Substitutions in a minibinder against Vitreoscilla PhnN

The starting design is a 64-residue helical minibinder that lies against the putative ribose 1,5-bisphosphate phosphokinase PhnN from Vitreoscilla. All structures and binding effects here are predictions from modelled interfaces, not measurements.

Target sequence: MGKGRLIYLMGASGSGKDTLIAQLKNHLSEAVYVPRRYITRPVNETQLEQHVYMPLEAFTAAKHEGLFAFHWQANGYQYAICQEIHTALDAGKMVLINGSREHFQALDDAWKNVCVPVYLAVSAEVQTARLLGRGRENLAQIEARVARSVAMLQHLPDECVVLDANQSVPAVYQQFMEHMQQLALLETAA

Starting binder sequence: RVEEIIELLQNQGFTEDEAILIIQILYPSAARYFREAGDDDFTDEDIYDDIYSLLETMADEDFD

Folding the sequences together gives this model.
Amino acid sequence: MGKGRLIYLMGASGSGKDTLIAQLKNHLSEAVYVPRRYITRPVNETQLEQHVYMPLEAFTAAKHEGLFAFHWQANGYQYAICQEIHTALDAGKMVLINGSREHFQALDDAWKNVCVPVYLAVSAEVQTARLLGRGRENLAQIEARVARSVAMLQHLPDECVVLDANQSVPAVYQQFMEHMQQLALLETAA
Amino acid sequence: RVEEIIELLQNQGFTEDEAILIIQILYPSAARYFREAGDDDFTDEDIYDDIYSLLETMADEDFD
């Protein structure tokens, strides 16, 4: 009757984080839960599957009423995940959260005990090449995204599982699964 | 203007030390842009204004 695991995914644009999430959902559909994120920024149509826009007044009211399991701030907006994740965790599922490093460090001890922080580390060179190939950003924007990634890599949480995201998509997936299996073995032995 | 960039990056979830590193990484590229544009009298403030404007735009678009 063990609880599920909360997987806190971190990684910059160009690291392959969404691809890893998609692979986990595809390969382990019954064992994985990806909660919706409530945000105070309007969302476009491509974001509606995993994001729910909530005006600041409604967000504040929901926070006051205790509806959020997590809430945090980034990029001038507020984000939250609702209490629904408790049902998935009680069912033994892997709950995948795409959150901020700052919020992970601020989690209370009860959440930290069930939380596995994972960072997809990508080199500046590989990230640059991937963003150039994507063709959505100009060079200055790419340089800024890479600079932010370089800075973040220097201050990862000590307990963080670091994936080498320079690898191919299948290799990153296999590395992730190896870490999760090793963690399960350690918990079983305790 | 440097302090304002640091505050902007802190609102994006970076520590002060990380913000300083980001500025240090971006400064040479921004400075080169002014030199290659043929501007002989640009200042550090012009460079930092450019960096601020770039990062401010990204704060609205960068949630992935």
């Amino acid at each position: 009757m063990g609880k599920g695991r909360l997987i806190y995914l971190m990684g910059a644009s160009g690291s392959g984080k969404d691809t890893l999430i998609a692979q986990l959902k595809n390969h382990l559909s019954e064992a994985v839960y990806v909660p919706r994120r409530y945000i105070t920024r309007p969302v476009n149509e491509t974001q509606l599957e995993q994001h729910v826009y909530m005006p600041l007044e409604a967000f504040t009211a929901a926070k006051h009423e205790g509806l959020f399991a997590f809430h945090w701030q980034a990029n001038g907006y507020q984000y939250a995940i609702c209490q629904e994740i408790h049902t998935a965790l009680d069912a033994g599922k892997m709950v995948l959260i795409n959150g901020s490093r700052e919020h992970f460090q601020a989690l209370d001890d009860a959440w930290k005990n069930v939380c596995v922080p994972v960072y997809l580390a990508v080199s500046a060179e590989v990230q640059t090449a991937r963003l150039l190939g994507r063709g959505r950003e100009n060079l200055a924007q790419i340089e800024a995204r890479v600079a932010r990634s370089v800075a973040m890599l220097q201050h990862l949480p000590d307990e963080c599982v670091v994936l080498d995201a320079n690898q191919s998509v299948p290799a990153v997936y296999q590395q992730f699964m190896e870490h999760m299996q090793q963690l399960a073995l350690l918990e079983t032995a305790a | 203007r440097v302090e304002e960039i640091i505050e902007l990056l802190q609102n994006q979830g970076f520590t002060e030390d990380e913000a300083i590193l980001i500025i240090q990484i971006l400064y040479p590229s921004a400075a080169r842009y002014f030199r290659e544009a043929g501007d002989d009298d640009f200042t550090d403030e012009d460079i930092y204004d450019d960096i601020y404007s770039l990062l401010e735009t990204m704060a609205d678009e960068d949630f992935d």

The binder's second helix runs along an alanine-rich target helix, with L21, I22, I25 and L26 covering a surface that includes target A144, A147, V150 and A151. Binder L54 and M58 add packing near target A144, and binder E18 forms a salt bridge with target R101. The binder ends in an acidic tail, where F63 rests on target R41 and Y79 and D64 sits near the like charge of target D18.

Each design is made from, and compared with, the best one so far, called the reference. Substitutions always refer to the binder.

The first design carries A59D, at a tail alanine that only grazes target N75. When it is introduced, predicted binding improves, and this design becomes the reference. D59 lies loosely near target N75, R145 and R148, while binder Y33 gains packing on target A140 and a hydrogen bond to E143. A negative charge probably suits the nearby arginines, although no salt bridge forms.

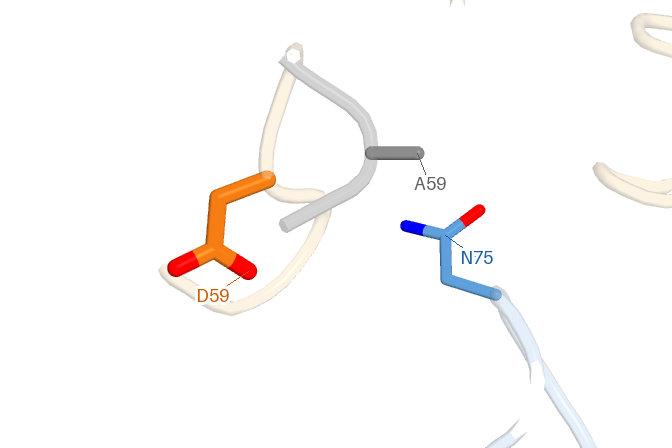
A59D beside target N75, with the old side chain gray, the new one orange and target residues blue, as in all close-ups. Here and below, any dashes link polar atoms that lie close in one sampled model; only those that persist from model to model count as bonds in the text.

E61D shortens a tail glutamate that has no steady contact with the target. Predicted affinity shows no real departure from the reference, so the substitution is set aside. D61 packs on target A12 and forms salt bridges with R145 and R148. Attractive contacts need not add up to a gain, perhaps because holding a flexible tail in place has a cost.

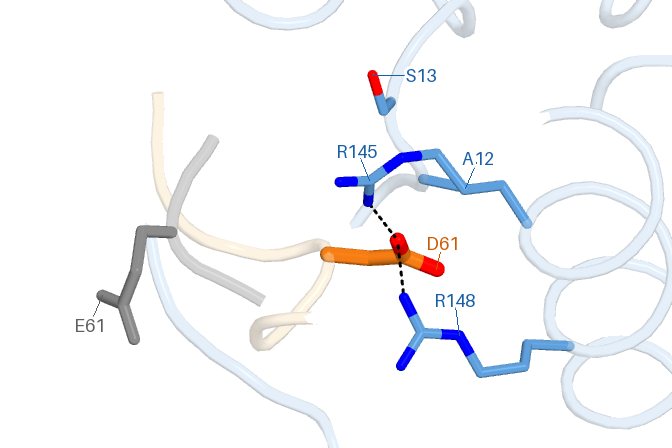
E61D with target A12, S13, R145 and R148.

F14Y/E61K adds a hydroxyl to a loop phenylalanine packed on target R148 and M152, and reverses the charge at the unengaged position 61. The model says the pair weakens the interface. Y14 keeps R148 but loses M152, K61 finds no partner, and binder Y33 loses its hold on target A140 and E143. Either poorer ring packing or a positive charge near the target's arginines could be responsible.

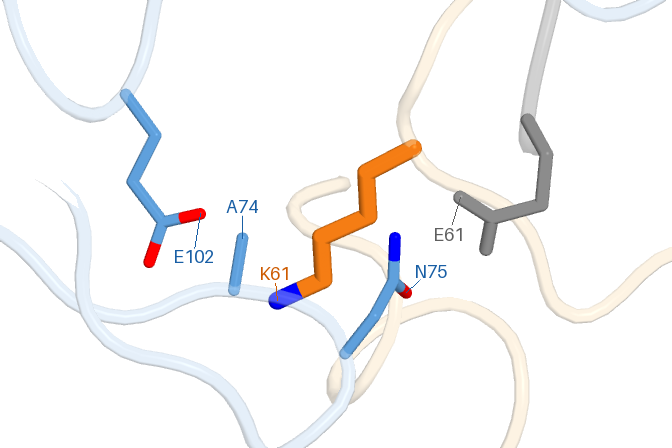
E61K with target A74, N75 and E102.

F14E/E61P replaces the same ring with an acid and puts proline at the free tail position. The pair produces a predicted loss in binding. E14 makes a salt bridge with target R101, but the packing on R148 and M152 is gone, as is the hydrogen bond from the binder's G13 backbone to R101. P61 makes no lasting contact. The new charge pair may be a poor trade for the ring, though proline could also contribute.

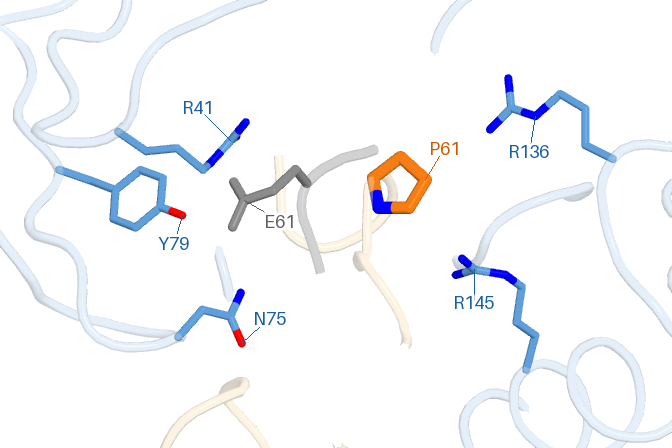
E61P with target R41, N75, Y79 and R145.

G13Y/S29N changes the loop glycine whose backbone bonds to target R101 and a second-helix serine that bonds to target E143. One would expect this variant to bind far more weakly than the reference. The model cannot place it confidently, so there are no new contacts to read. Glycine may allow a turn that tyrosine resists, or asparagine may fit the serine's site badly.

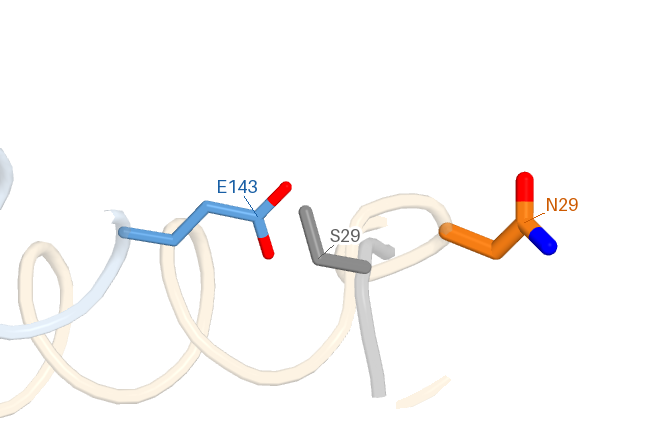
S29N with target E143.

Y33F/E61G removes the hydroxyl from a tyrosine that packs on target L139 and A140 and bonds to E143, and strips the side chain from the unattached E61. The interface is plausibly much less stable, with no reliable bound arrangement. Phenylalanine cannot make the tyrosine's hydrogen bond, and glycine loosens the tail and removes a charge, but these effects cannot be separated.

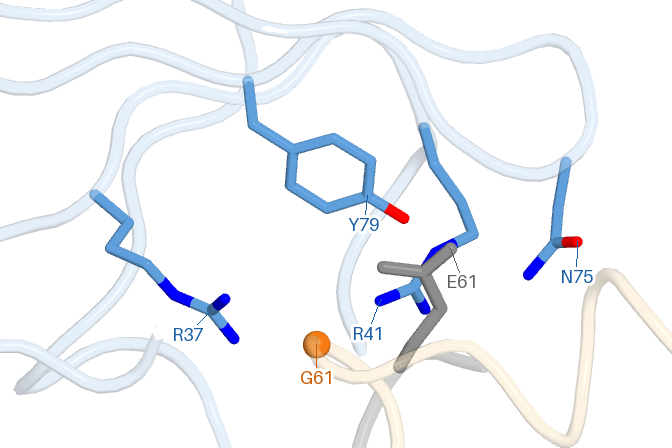
E61G with target R37, R41, N75 and Y79.

L21Y/R32H alters two second-helix residues, a leucine on target A151 and Q154 and an arginine paired with target E143. With both introduced, predicted binding is weakened. Y21 packs on V150 and A151 instead, H32 loses the salt bridge, and binder D60 ends up near the like charge of target E102. Mostly neutral histidine is probably a poor substitute for arginine here, though the larger ring at 21 may share the blame.

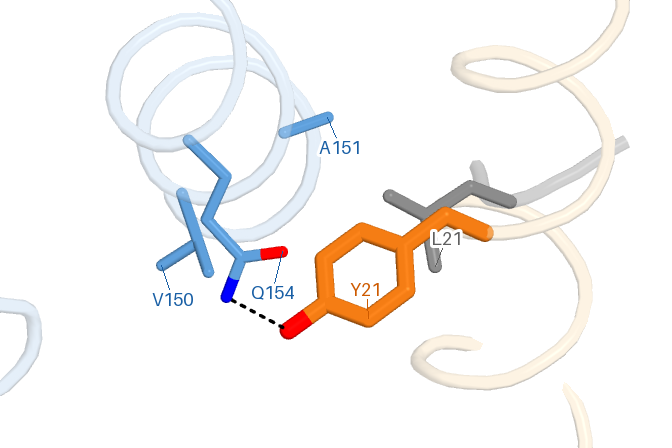
L21Y with target V150, A151 and Q154.

I25V/L26F shrinks the side chain on target A147 and V150 and enlarges its neighbor on E143, A144 and A147. Predicted affinity declines steeply, and no trustworthy complex emerges. Alanines let the target helix approach very closely, so valine might leave a gap while phenylalanine might push the helices apart.

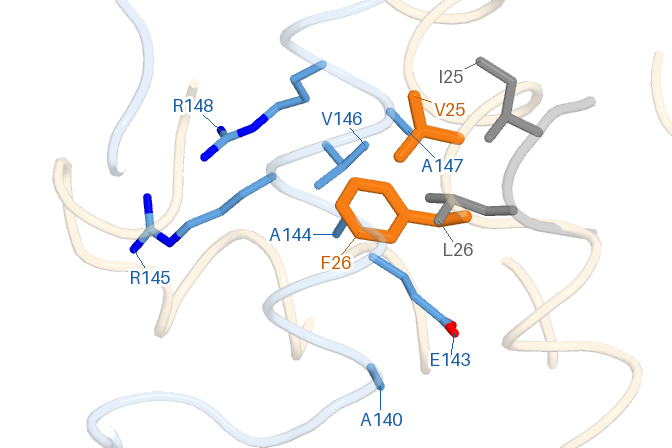
I25V/L26F with target A140, E143, A144, A147 and R148.

L21K/L54K puts lysines in place of the leucine on target A151 and Q154 and the third-helix leucine on A140, Q141 and A144. The model says this greatly weakens the interface, and it finds no convincing placement. Neither patch offers an acidic partner, so the likely cost is partly burying a charge where leucine used to pack.

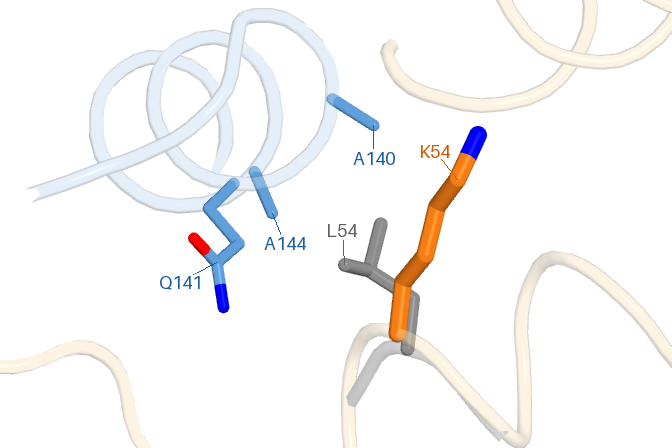
L54K with target A140, Q141 and A144.

E18F/L26A replaces the glutamate that pairs with target R101 and contacts A151 and H155, and trims the leucine over E143, A144 and A147. The pair produces a large predicted loss, leaving the binder's position uncertain. Phenylalanine cannot form a salt bridge and alanine covers little surface, and either could explain the result.

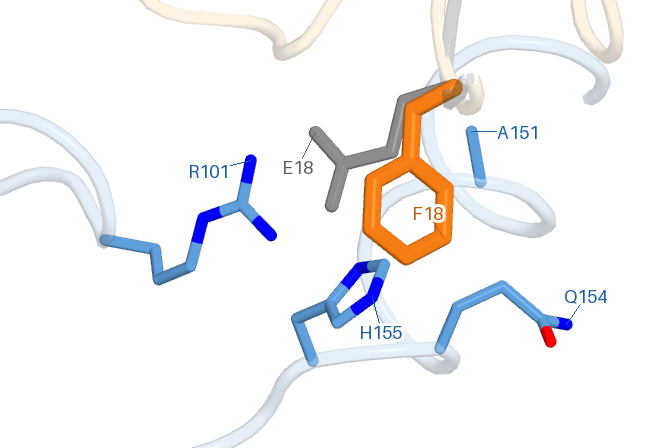
E18F with target R101, A151, Q154 and H155.

L55R/E61D combines a change at a third-helix leucine that just brushes target A144 with the shorter acid at the free position 61. One would expect much weaker binding, and the model settles on no dependable complex. Since E61D alone is neutral, suspicion falls on L55R. The leucine may support the binder's own fold, or arginine may be repelled by target R145 and R148.

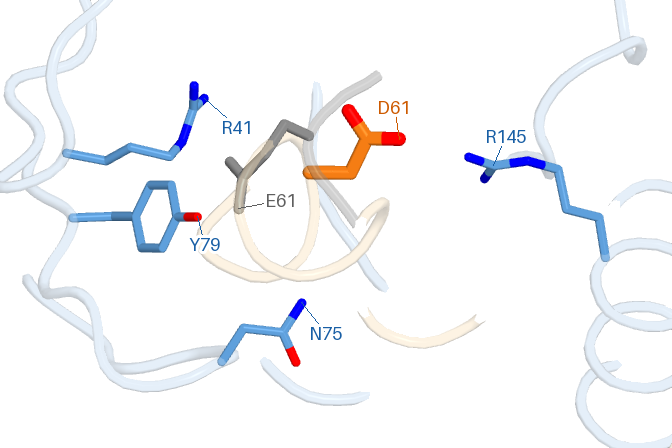
E61D with target R41, N75, Y79 and R145.

Q12S/I25L shortens a first-helix glutamine that bonds to target R148 and moves the branch point of the isoleucine on A147 and V150. The resulting interface is plausibly less stable. S12 bonds to target N75 instead, while L25 touches the same residues as before. Losing the link to R148 may matter, as may a subtler change in fit at 25.

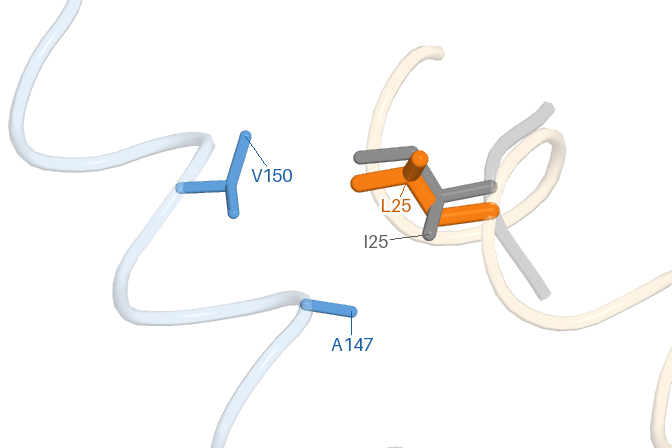
I25L with target A147 and V150.

I22D/D64S puts an acid in place of the isoleucine on target A147, R148 and A151, and a serine in place of the terminal aspartate, which in the reference skims target N98. When they are introduced, predicted binding is severely weakened, with no well-defined docking. Burying aspartate against alanines seems the likelier cause, though neither substitution is tested alone.

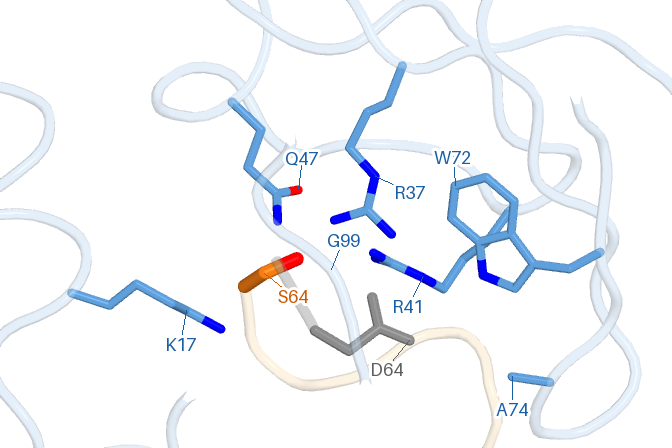
D64S with target K17, R37, R41, W72 and A74.

Q12M/L55A removes the amide that bonds to target R148 and cuts back the leucine at the edge of A144. Predicted affinity falls far below the reference, and the bound position is unresolved. Methionine cannot replace that hydrogen bond. Both arginine and alanine at 55 now appear in much poorer designs, which would fit a structural role for the leucine without proving one.

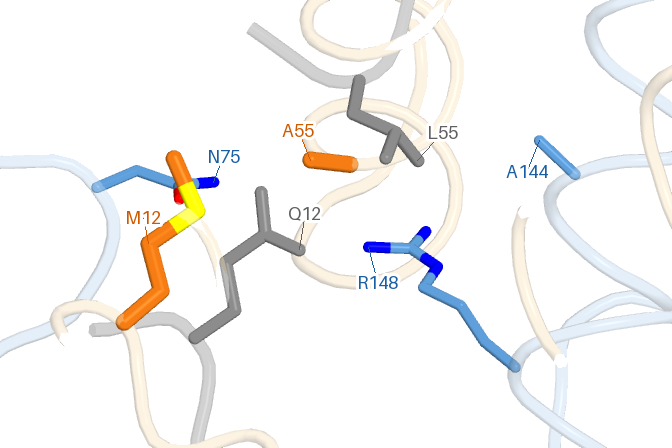
Q12M/L55A with target N75, A144 and R148.

I25L/Y33E reshapes the side chain on target A147 and V150 and turns the tyrosine on L139, A140 and E143 into an acid. The model says the interface is far weaker and offers no credible arrangement. Glutamate would lose the ring's packing and face the like charge of E143, but I25L could also contribute.

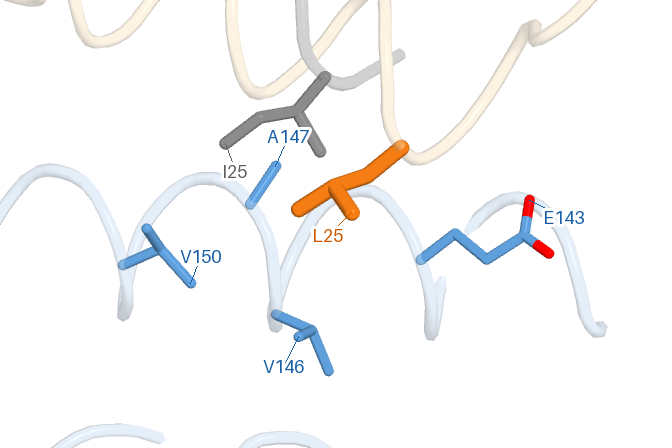
I25L with target E143, V146, A147 and V150.

I25L alone isolates the change over target A147 and V150. It produces a large predicted loss, again without a reliable pose, so Y33E is not needed to explain the previous result. Isoleucine's shape appears to matter beyond its size and hydrophobicity. The contacts do not explain why the decline is milder when Q12S is also present.

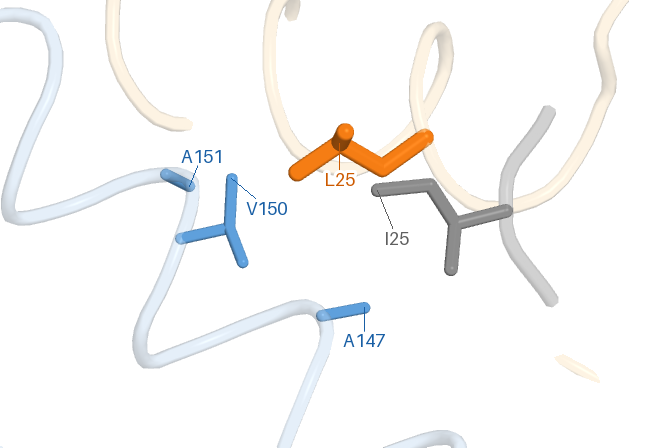
I25L with target A147, V150 and A151.

E61D/D64N shortens the unengaged glutamate and neutralizes the terminal side chain near target N98. One would expect this variant to bind more tightly, and it becomes the reference. N64 makes a backbone hydrogen bond to target R37 and packs on A74, while D61 only grazes target K17. Binder D62 now packs on target A12 and bonds to the backbone of S13, and binder N11 regains its starting backbone bond with target N75. Because E61D alone is neutral, D64N seems to matter, by itself or in combination, perhaps by letting a less charged tail end settle against the target.

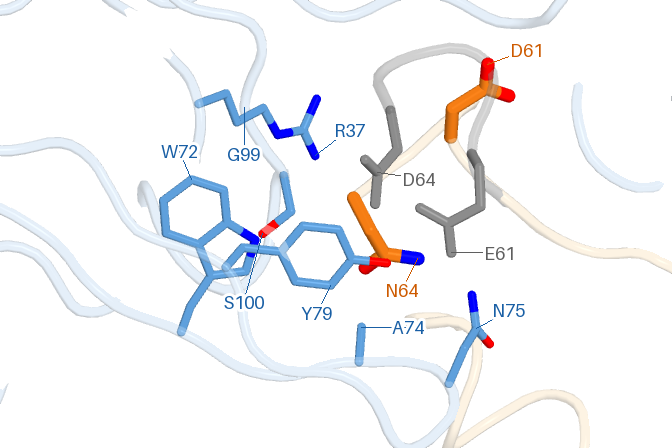
E61D/D64N with target R37, W72, A74, N75 and Y79.

T15Y/T57S enlarges a loop threonine in slight contact with target R101 and trims a third-helix threonine with no steady target contact. The interface is plausibly more stable, and both substitutions are kept. Y15 packs on target R101 and H155 and hydrogen bonds to Q105. Binder D17 takes over the bond to H155 from E18, which gains packing on target Q154. S57 stays unengaged. Tyrosine's broad ring and polar tip offer the readier explanation, although its effect is not isolated.

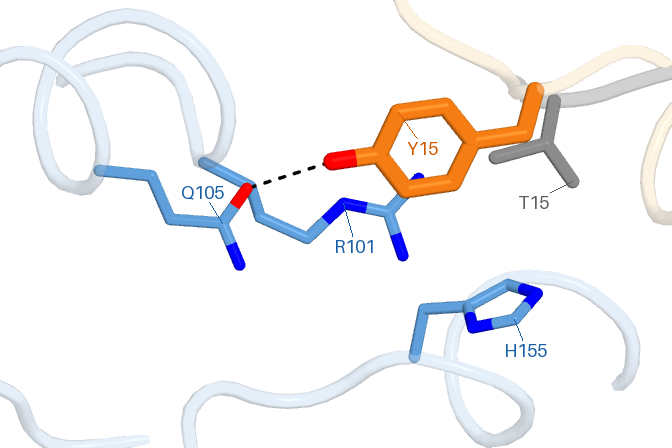
T15Y with target R101, Q105 and H155.

This design is the best overall, carrying T15Y/T57S/A59D/E61D/D64N. Its interface is modelled with confidence, and it is predicted to bind far better than the starting design.

Final binder sequence: RVEEIIELLQNQGFYEDEAILIIQILYPSAARYFREAGDDDFTDEDIYDDIYSLLESMDDDDFN

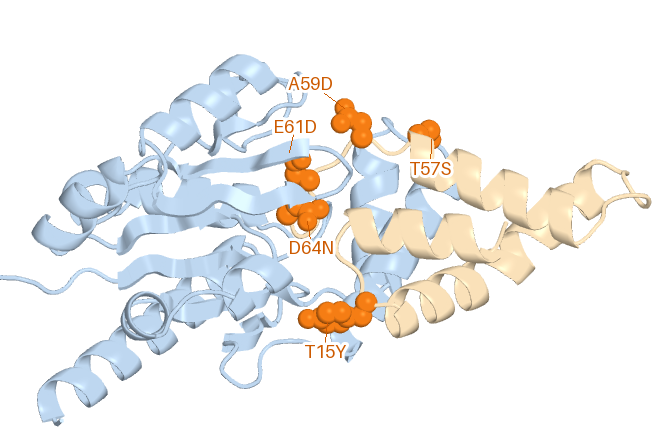
The final complex, with the target pale blue, the binder pale orange and side chains that differ from the start as orange spheres.

The predictions favor keeping a closely fitted aliphatic surface against the target's alanine-rich helix, built from binder L21, I22, I25, L26 and L54. The evidence is most direct for isoleucine at 25, since the others change only in pairs. Around that surface, the preferred design retains binder G13, F14 and L55, along with the polar links from Q12 to target R148, E18 to R101 and S29 to E143. At the edge, it places a tyrosine at 15 against target R101, Q105 and H155.

The modelled target also favors an acidic tail with a neutral last side chain. In the final complex, binder D59 and D61 pair with target R41, while D60 and D62 pair with R145 and R148. Binder F63 packs among target residues including Y119 and M152, and N64 lies on target A74 and Y79. The predictions argue against charges or altered shapes on the hydrophobic face, against giving up established polar links, and against assuming that a new salt bridge is by itself an improvement.